# Mutations at the interface of a nanobody with CutA

The starting design was a 121-residue nanobody modelled against the divalent-cation tolerance protein CutA from Alphaproteobacteria. It sat over a target loop, with its framework and CDR2 against neighbouring helices and its CDR3 reaching across to the strands. All structures and outcomes here are computed predictions, untested by experiment.

Target sequence: MSMTAILTNCPDEAAADAIAEGLILARLAACANRYAPIRSLYHWQGTVAQESEVPLLLKTRPELADRAEAEIRRLHPYDCPPILRIAMEANADFLDWIRAETSG

Starting nanobody: EVQLLESGGGEVQPGGSLRLSCAASGFTVSTNTMHWYRQAPGKQREWVSTIKPSGSIIYASSVKGRFTISRDNAKNTLYLQMSSLRAEDTAVYYCAKDPNGFSFSLRHAYWGQGTLVTVKP

The predicted pose of the binder on its target:
């Protein structure tokens, strides 16, 4: 038994909270972790840009990953948000809880 | 040249309403992802709302149910209707356009100069 974590970077806490609330209330994720702001560096039009972003980690069943991604995309302010999927193993009781909380 | 000009800010009592406008030129509002942001004194800029070309609309939890984002394609203008205003809504409000309809970051968005909204305590 496995789980899928979904990591997306948000422009600020307000955006991350809106996405987290949407996914939790729809039971498309069992858990949402909003982390402290990070510094993001990346190439943009020939220069190295940097900014502050807020990472959001969502934990769900693998079979819900497509639906969770679609809802994250709908709620995300970015046009092309990073929506990264991470296959994970975890303790069995936590996996059972994830399944219970994402069942309609 | 992309230009964004916010207006409609002012002083209002708690519980009051204001309508902010963002007149756009150099691009078409309806085919671009557009945002409202705000910055309170001494705080970081905070996302408020987004409207996407598809018509999808998203709000920050702190304003959901009180603010309405919209656009008028004929006037090429973005709006933010604010109601039930609170002291914590006091901020400079900015409208923003994503670069060329593609963005994985709002850092490179085009920003207006802002319009001040003051909700008296």
């Amino acid at each position: 038994m496995s789980m899928t974590a979904i990591l997306t970077n948000c422009p600020d806490e307000a955006a991350a909270d809106a996405i987290a609330e949407g996914l939790i209330l729809a039971r498309l994720a069992a858990c949402a972790n909003r982390y402290a702001p990070i510094r993001s560096l990346y190439h943009w039009q020939g220069t190295v840009a940097q900014e502050s972003e807020v990472p959001l980690l969502l934990k769900t069943r693998p079979e819900l990953a497509d639906r969770a991604e679609a809802e994250i995309r709908r709620l995300h302010p970015y046009d092309c948000p990073p929506i990264l999927r991470i296959a994970m193993e975890a303790n069995a009781d936590f996996l059972d809880w994830i399944r219970a909380e994402t069942s309609g | 040249e992309v230009q964004l000009l916010e207006s409609g800010g002012g002083e209002v009592q708690p519980g009051g309403s204001l309508r902010l406008s963002c007149a756009a030129s150099g691009f078409t509002v309806s085919t671009n992802t557009m945002h409202w942001y705000r910055q309170a004194p001494g705080k970081q800029r905070e996302w408020v709302s987004t409207i996407k070309p598809s018509g999808s609309i998203i709000y920050a939890s702190s304003v959901k149910g009180r603010f309405t984002i919209s656009r008028d394609n004929a006037k090429n203008t973005l709006y933010l209707q604010m109601s039930s205003l609170r002291a914590e809504d006091t901020a400079v409000y900015y409208c923003a356009k994503d670069p060329n309809g593609f963005s994985f970051s709002l850092r490179h968005a085009y920003w207006g100069q802002g319009t001040l909204v003051t909700v008296k305590p």

Numbering runs sequentially along each chain and follows no antibody scheme. At the central loop, binder T33 hydrogen-bonded to target D79, binder H35 and W47 lay against target P77, and binder S103 paired backbone to backbone with target D79 and C80. Binder K52 and I58 met the helix end leading into this loop, while binder P99, F104 and H108 gathered around the target's aromatic pair, Y42 and W44.

## T33→I + I58→M

The first design changed binder T33 in CDR1, which hydrogen-bonded to target D79, and binder I58 in CDR2, which rested on target L75. Predicted affinity fell relative to the starting design. The variant could not be placed reliably, so its contacts were unknown. Isoleucine lacks threonine's hydrogen-bonding hydroxyl, a plausible cost, but either mutation could have been responsible.

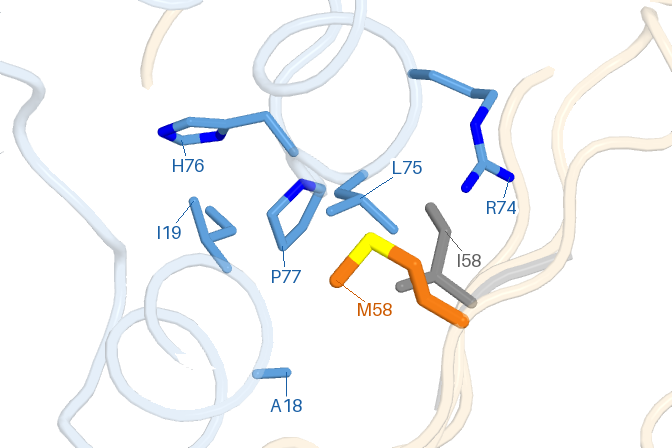
I58→M beside target A18, I19 and R74 to P77, with the old side chain in gray, the new one in orange and target residues in blue. In every panel, a dashed line is a polar contact in that particular model; the text follows the consensus of the predictions, so the two can differ.

## G101→A + L106→I

In the binder's CDR3, G101 grazed target D79 and L106 lay against target P11. With alanine and isoleucine in their places, the design scored below the start and gave no dependable binding geometry. An added methyl group and a branch nearer the backbone can each restrict a loop's shape, though their effects were not separated here.

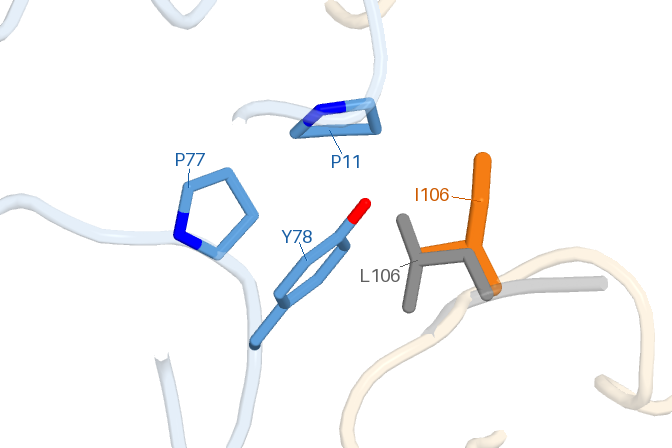
L106→I shown with target P11, P77 and Y78.

## I58→Y + S103→N

Tyrosine replaced binder I58, next to target L75, and asparagine replaced binder S103, whose backbone paired with target D79 and C80. The modelled interaction became much weaker, and the starting design was retained. The arrangement of the complex was uncertain. Both replacements are larger, so crowding at either site was a possible cause.

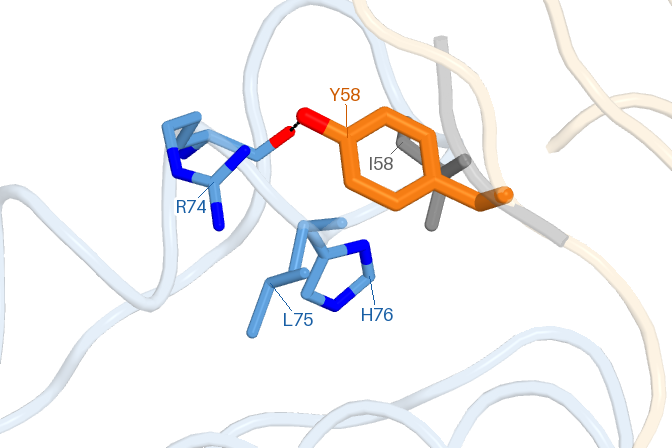
I58→Y shown with target R74, L75 and H76.

## S56→I

Binder S56, a CDR2 residue with no consistent target contact, became isoleucine. Predicted affinity rose sharply, making this the best design so far. I56 settled against target R74, and binder I58 gained contacts with target H76 and P77. Arginine carries a hydrocarbon stretch below its charged tip, which a branched nonpolar side chain could probably cover better than a small serine.

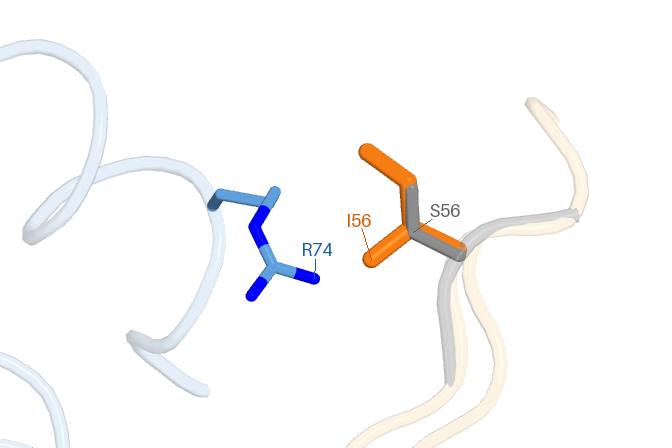
S56→I beside target R74.

## N100→E + L106→I

With I56 carried forward, the next mutations fell on binder N100, which had no lasting target partner, and L106, which in this model touched target P11 and Y78. The design scored above its parent, and both mutations were kept. E100 also lacked a steady contact, and I106 touched only target P11, so the contacts did not explain the gain. L106→I had now appeared in both a favourable and an unfavourable pair, leaving its own effect unresolved.

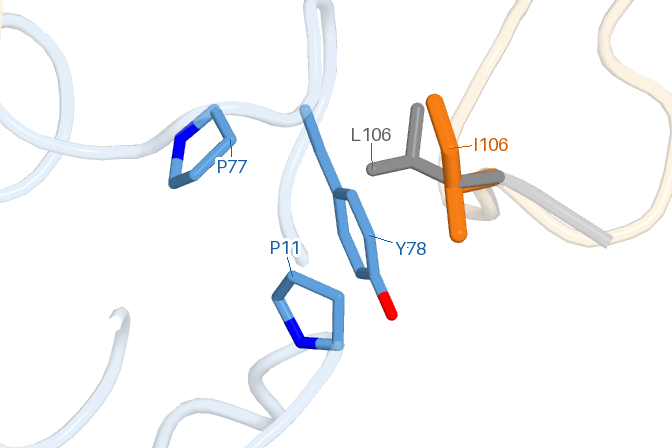
L106→I beside target P11, P77 and Y78.

## H108→F

Binder H108 in CDR3 lay against target Y42 and W44 and hydrogen-bonded to the tyrosine. Exchanging it for phenylalanine weakened the modelled interaction, so histidine stayed. The new ring touched target W44 and A49 but no longer engaged Y42. This site seemed to suit a ring that also offers a polar atom to the tyrosine hydroxyl.

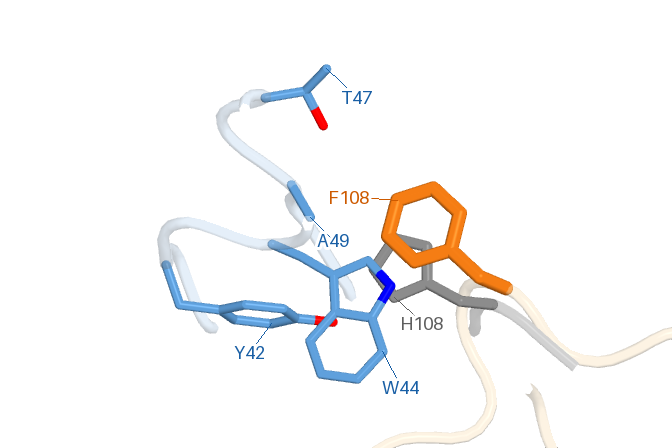
H108→F among target Y42, W44, T47 and A49.

## R107→G

This mutation removed the side chain of binder R107, a CDR3 residue that hydrogen-bonded to the backbone of target Q50 and leaned on target E51. Predicted affinity was essentially unchanged, and the mutation was not adopted. G107 formed a backbone hydrogen bond to target E51. Either that bond compensated, or the arginine side chain had contributed little.

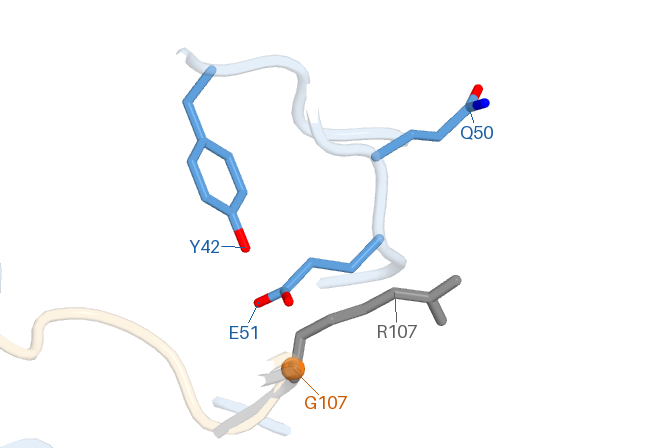
R107→G shown with target Y42, Q50 and E51.

## T50→N

Binder T50 in CDR2, which made only glancing contact with target P77, became asparagine. The variant scored far below the best design so far, and no trustworthy placement emerged. So light a contact did not account for so large a loss. Threonine may have supported the surrounding binder surface, or an amide may have fitted poorly beside the proline.

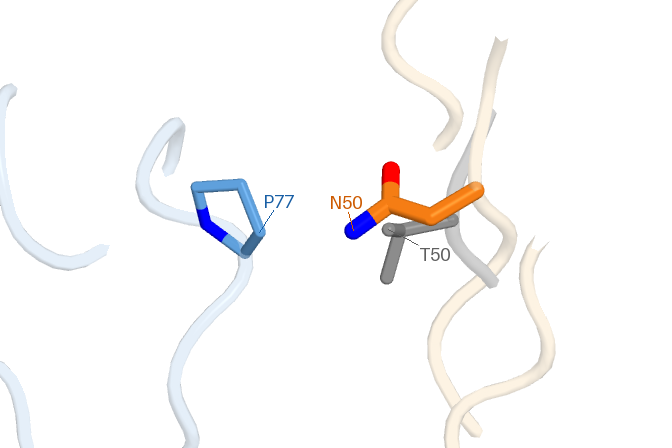
T50→N beside target P77.

## K52→T

From CDR2, binder K52 donated hydrogen bonds to the backbone of target R73, R74 and H76. When threonine took its place, predicted affinity fell steeply, and lysine was retained. The variant's position on the target was unresolved. Carbonyl oxygens exposed at the end of a helix favour a positive group, and threonine presumably lacked both the charge and the reach to serve them.

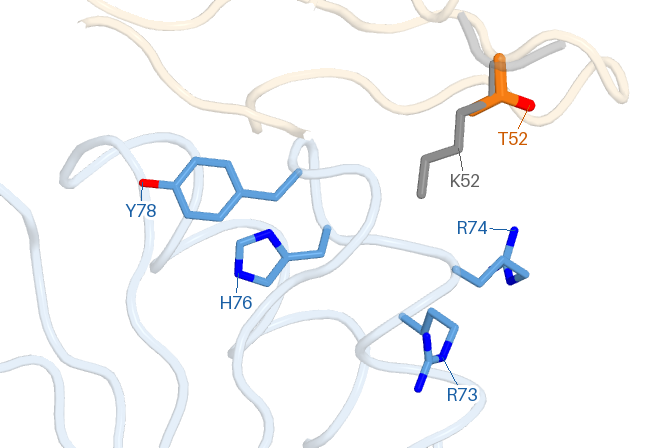
K52→T, with the variant laid onto the earlier design's pose, near target R73, R74, H76 and Y78.

## R107→E

Glutamate reversed the charge of binder R107, which contacted target E51 and the backbone of target Q50. The design scored about level with the best design so far, which kept its arginine. E107 still lay against target E51 but lost the hydrogen bond. Together with the glycine result, this suggested that neither that bond nor a positive charge mattered much here.

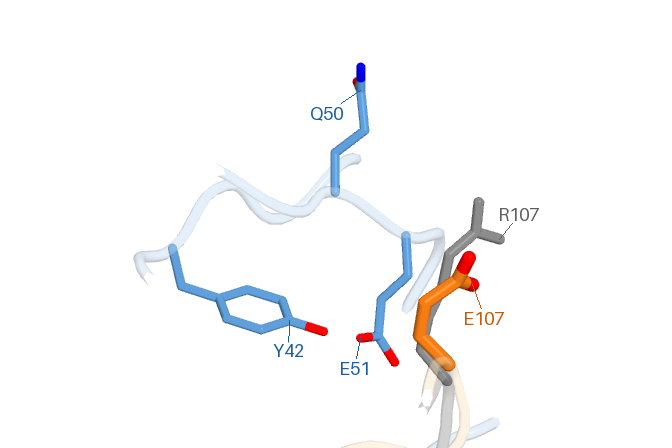
R107→E shown with target Y42, Q50 and E51.

## I56→Q

Binder I56, resting on target R74, was changed to glutamine. The modelled interaction grew much weaker, and the mutation was dropped. Q56 nevertheless kept contact with the arginine and added a hydrogen bond to its backbone. That bond probably did not repay the cost of taking a flexible amide out of water and giving up a compact nonpolar surface.

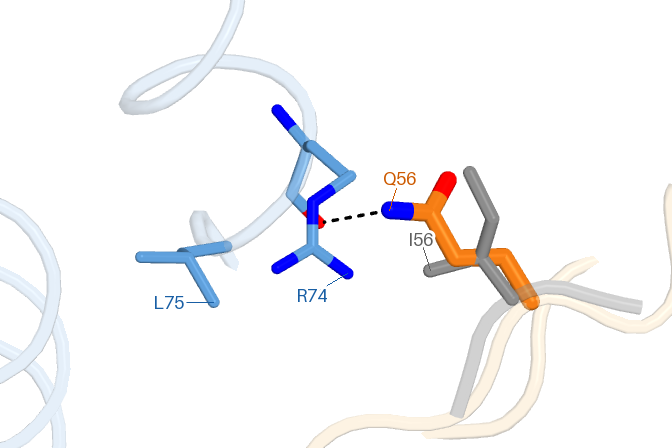
I56→Q beside target R74 and L75.

## D98→N

Binder D98 in CDR3 held its negative charge close to that of target D79. Substituting asparagine raised predicted affinity, and this became the best design so far. N98 lay against target D79 and hydrogen-bonded both to it and to the backbone of target P77. An amide of nearly the same shape likely turned repulsion into attraction. The gain came despite binder I58 losing contact with target H76 and P77, and binder S61 losing its hydrogen bond to target E21.

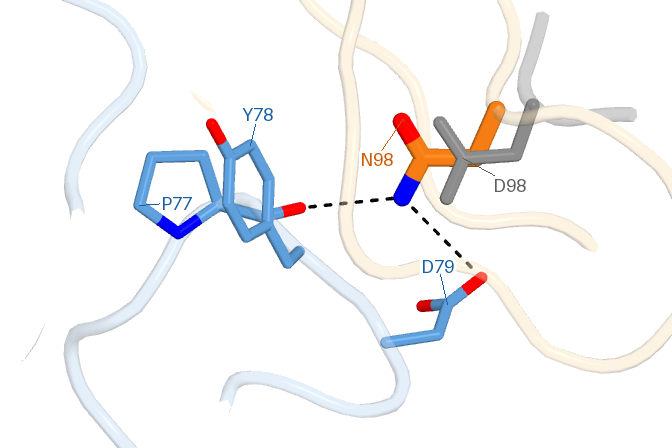
D98→N beside target P77, Y78 and D79.

## N98→L

Leucine then replaced binder N98, the hydrogen-bond partner of target P77 and D79. This design scored below its parent, so asparagine remained. L98 touched target Y78 and made neither bond. Elsewhere, binder S61 regained target E21, while binder F104 lost target W44. The result implied that asparagine's polar contacts had value beyond the removal of a charge.

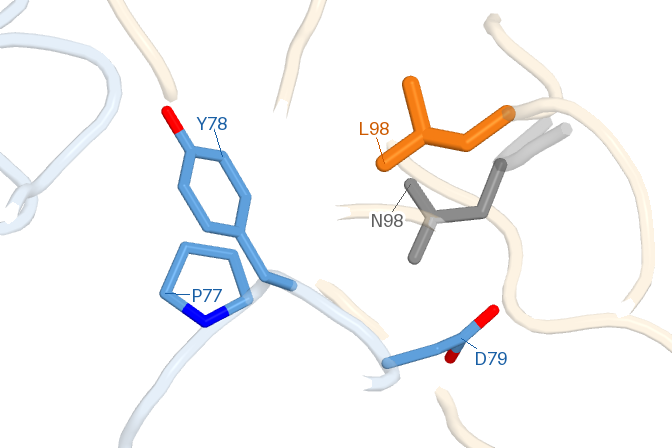
N98→L beside target P77, Y78 and D79.

## T33→R + I58→M

Binder T33, hydrogen-bonded to target D79, became arginine, while binder I58, against target L75, became methionine. A large fall in predicted affinity followed, and the complex could not be modelled with confidence. Although its charge complements aspartate, arginine may have been too long for the space. I58→M was never tested alone, however, so the loss could not be assigned to position 33.

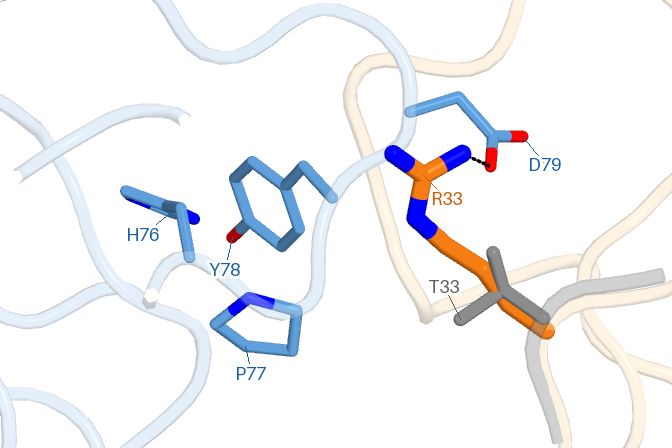
T33→R shown with target H76, P77, Y78 and D79.

## I56→W

Tryptophan was substituted for binder I56 at its contact with target R74. The modelled interaction weakened, and isoleucine was kept. W56 still lay on the arginine but found no further partner. Its broad ring apparently suited this small patch less well than a compact, branched side chain did.

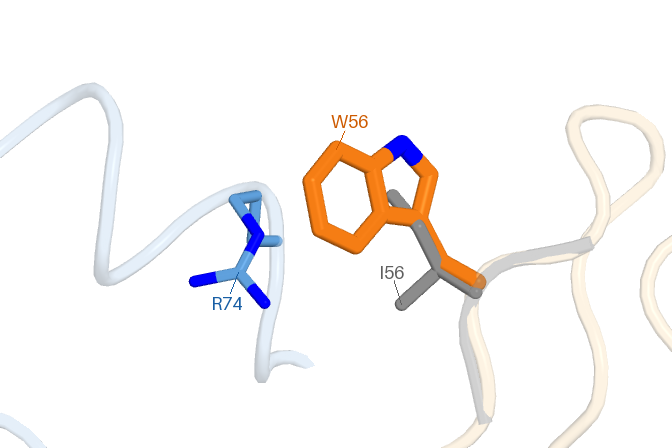
I56→W beside target R74.

## I56→P + I58→F

The binder's I56 and I58, touching target R74 and L75 respectively, became proline and phenylalanine. The pair scored far below the best design so far. P56 scarcely reached target R74, whereas F58 contacted both target residues. In CDR3, binder P99 lost target W44, and binder S103 lost its backbone bond to target D79. These distant losses suggested that proline's constraint, phenylalanine's bulk or both had shifted how the nanobody sat.

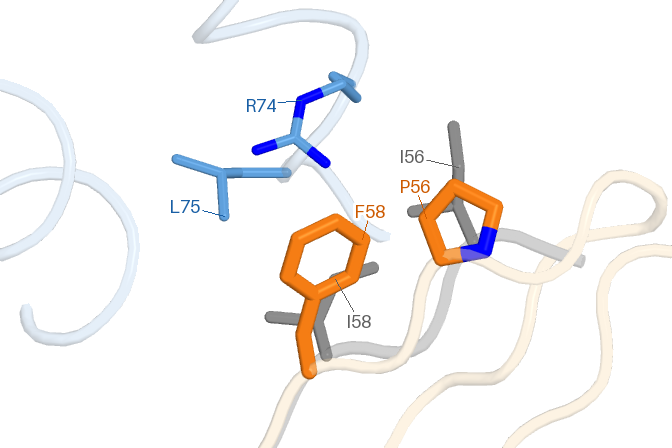
I56→P + I58→F beside target R74 and L75.

## F104→I

Binder F104 in CDR3, whose ring met target Y42 and W44, became isoleucine. Predicted affinity held roughly steady, and the mutation was not carried forward. I104 only brushed target W44 and C80. Binder S103 lost its backbone pairing, and binder S105 its bond to target Y42. In exchange, binder I106 gained contact with target Y42 and a backbone hydrogen bond to target Y78, while binder R107 formed a salt bridge with target E51. The loop seemed to have found a comparable alternative fit.

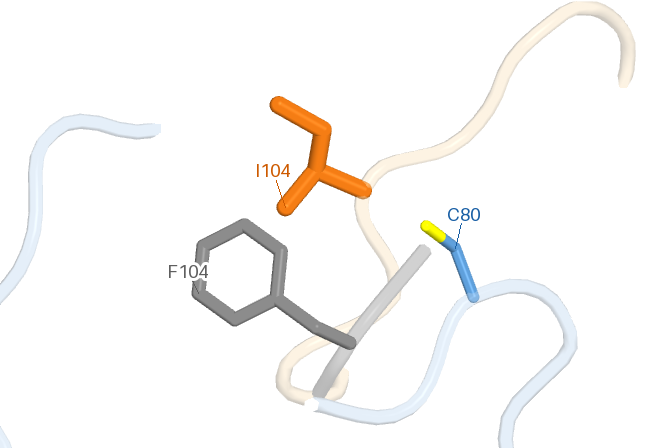
F104→I near target C80, with the old binder laid onto the new pose.

## I56→A + I106→W

This design shortened binder I56, against target R74, and enlarged binder I106, which by now touched target P11 and Y78. It scored below the best design so far and was set aside. A56 hardly met the arginine, while W106 kept the same partners as isoleucine. Reduced cover of target R74 would fit the other results at position 56, though the tryptophan may also have contributed.

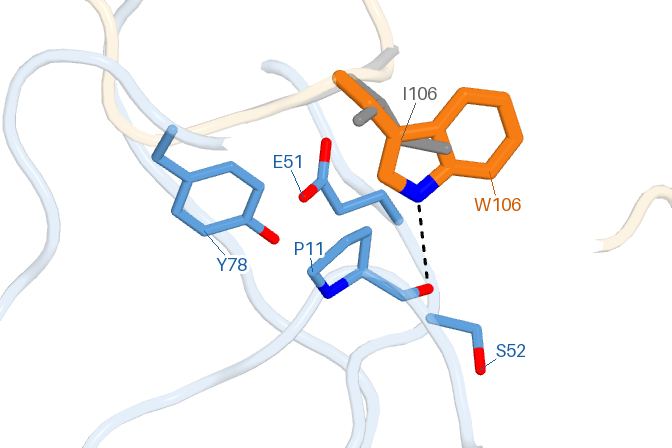
I106→W among target P11, E51, S52 and Y78.

## N98→E + R107→E

Glutamate replaced both binder N98, bonded to target P77 and D79, and binder R107, bonded to target Q50 and E51. Predicted affinity fell, and neither mutation was kept. E98 brought a negative charge back beside target D79, and E107 touched target E51 without hydrogen bonding. Binder I58 and S61 recovered their earlier contacts. Because R107→E alone had been neutral in an earlier background, renewed repulsion at position 98 was the likelier cause.

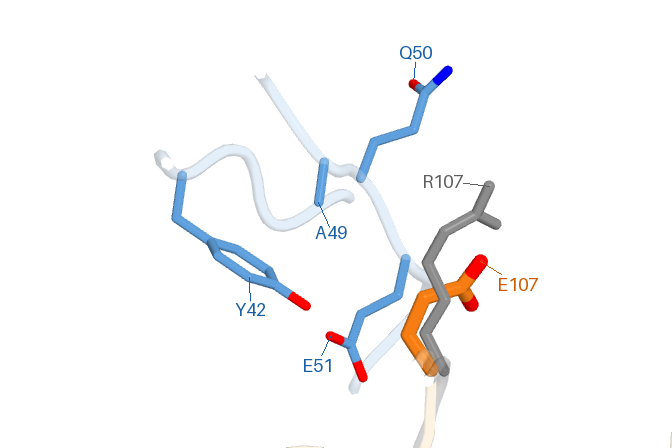
R107→E among target Y42, A49, Q50 and E51.

## S56→I + D98→N + N100→E + L106→I

The best design overall carried these four mutations. It scored far above the starting design, and its interface was predicted with confidence.

Final nanobody: EVQLLESGGGEVQPGGSLRLSCAASGFTVSTNTMHWYRQAPGKQREWVSTIKPSGIIIYASSVKGRFTISRDNAKNTLYLQMSSLRAEDTAVYYCAKNPEGFSFSIRHAYWGQGTLVTVKP

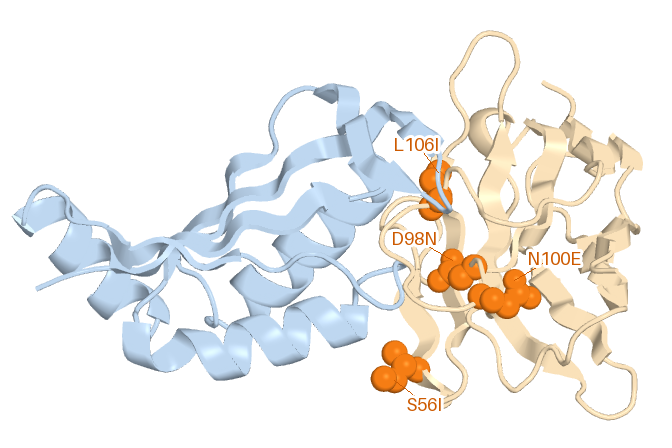
The whole final complex, with the target in pale blue, the binder in pale orange and the side chains that differ from the start as orange spheres.

## What CutA wants from a binder

The predictions favoured a binder that complemented the target stretch from R73 to C80. At the helix end, this meant lysine at binder position 52 to reach the backbone carbonyls, and a compact nonpolar side chain at 56, best of all isoleucine, to cover target R74. Beside target P77 and D79, they favoured a neutral hydrogen-bond donor, asparagine, at binder position 98. On the strands, binder H108 offered target Y42 and W44 both a ring and a polar atom. Binder T50 was also worth preserving despite its slight contact.

The evidence for keeping binder T33, G101, I58 and S103, and for adopting E100 and I106, came only from paired mutations. Binder H35 and W47 lay against target P77 in both the first and final models but were never varied. Binder position 107 tolerated glycine or glutamate, and 104 tolerated isoleucine.

The predictions disfavoured an acidic or purely nonpolar residue at binder position 98, a polar, very small or very bulky one at 56, threonine at 52, asparagine at 50 and phenylalanine at 108.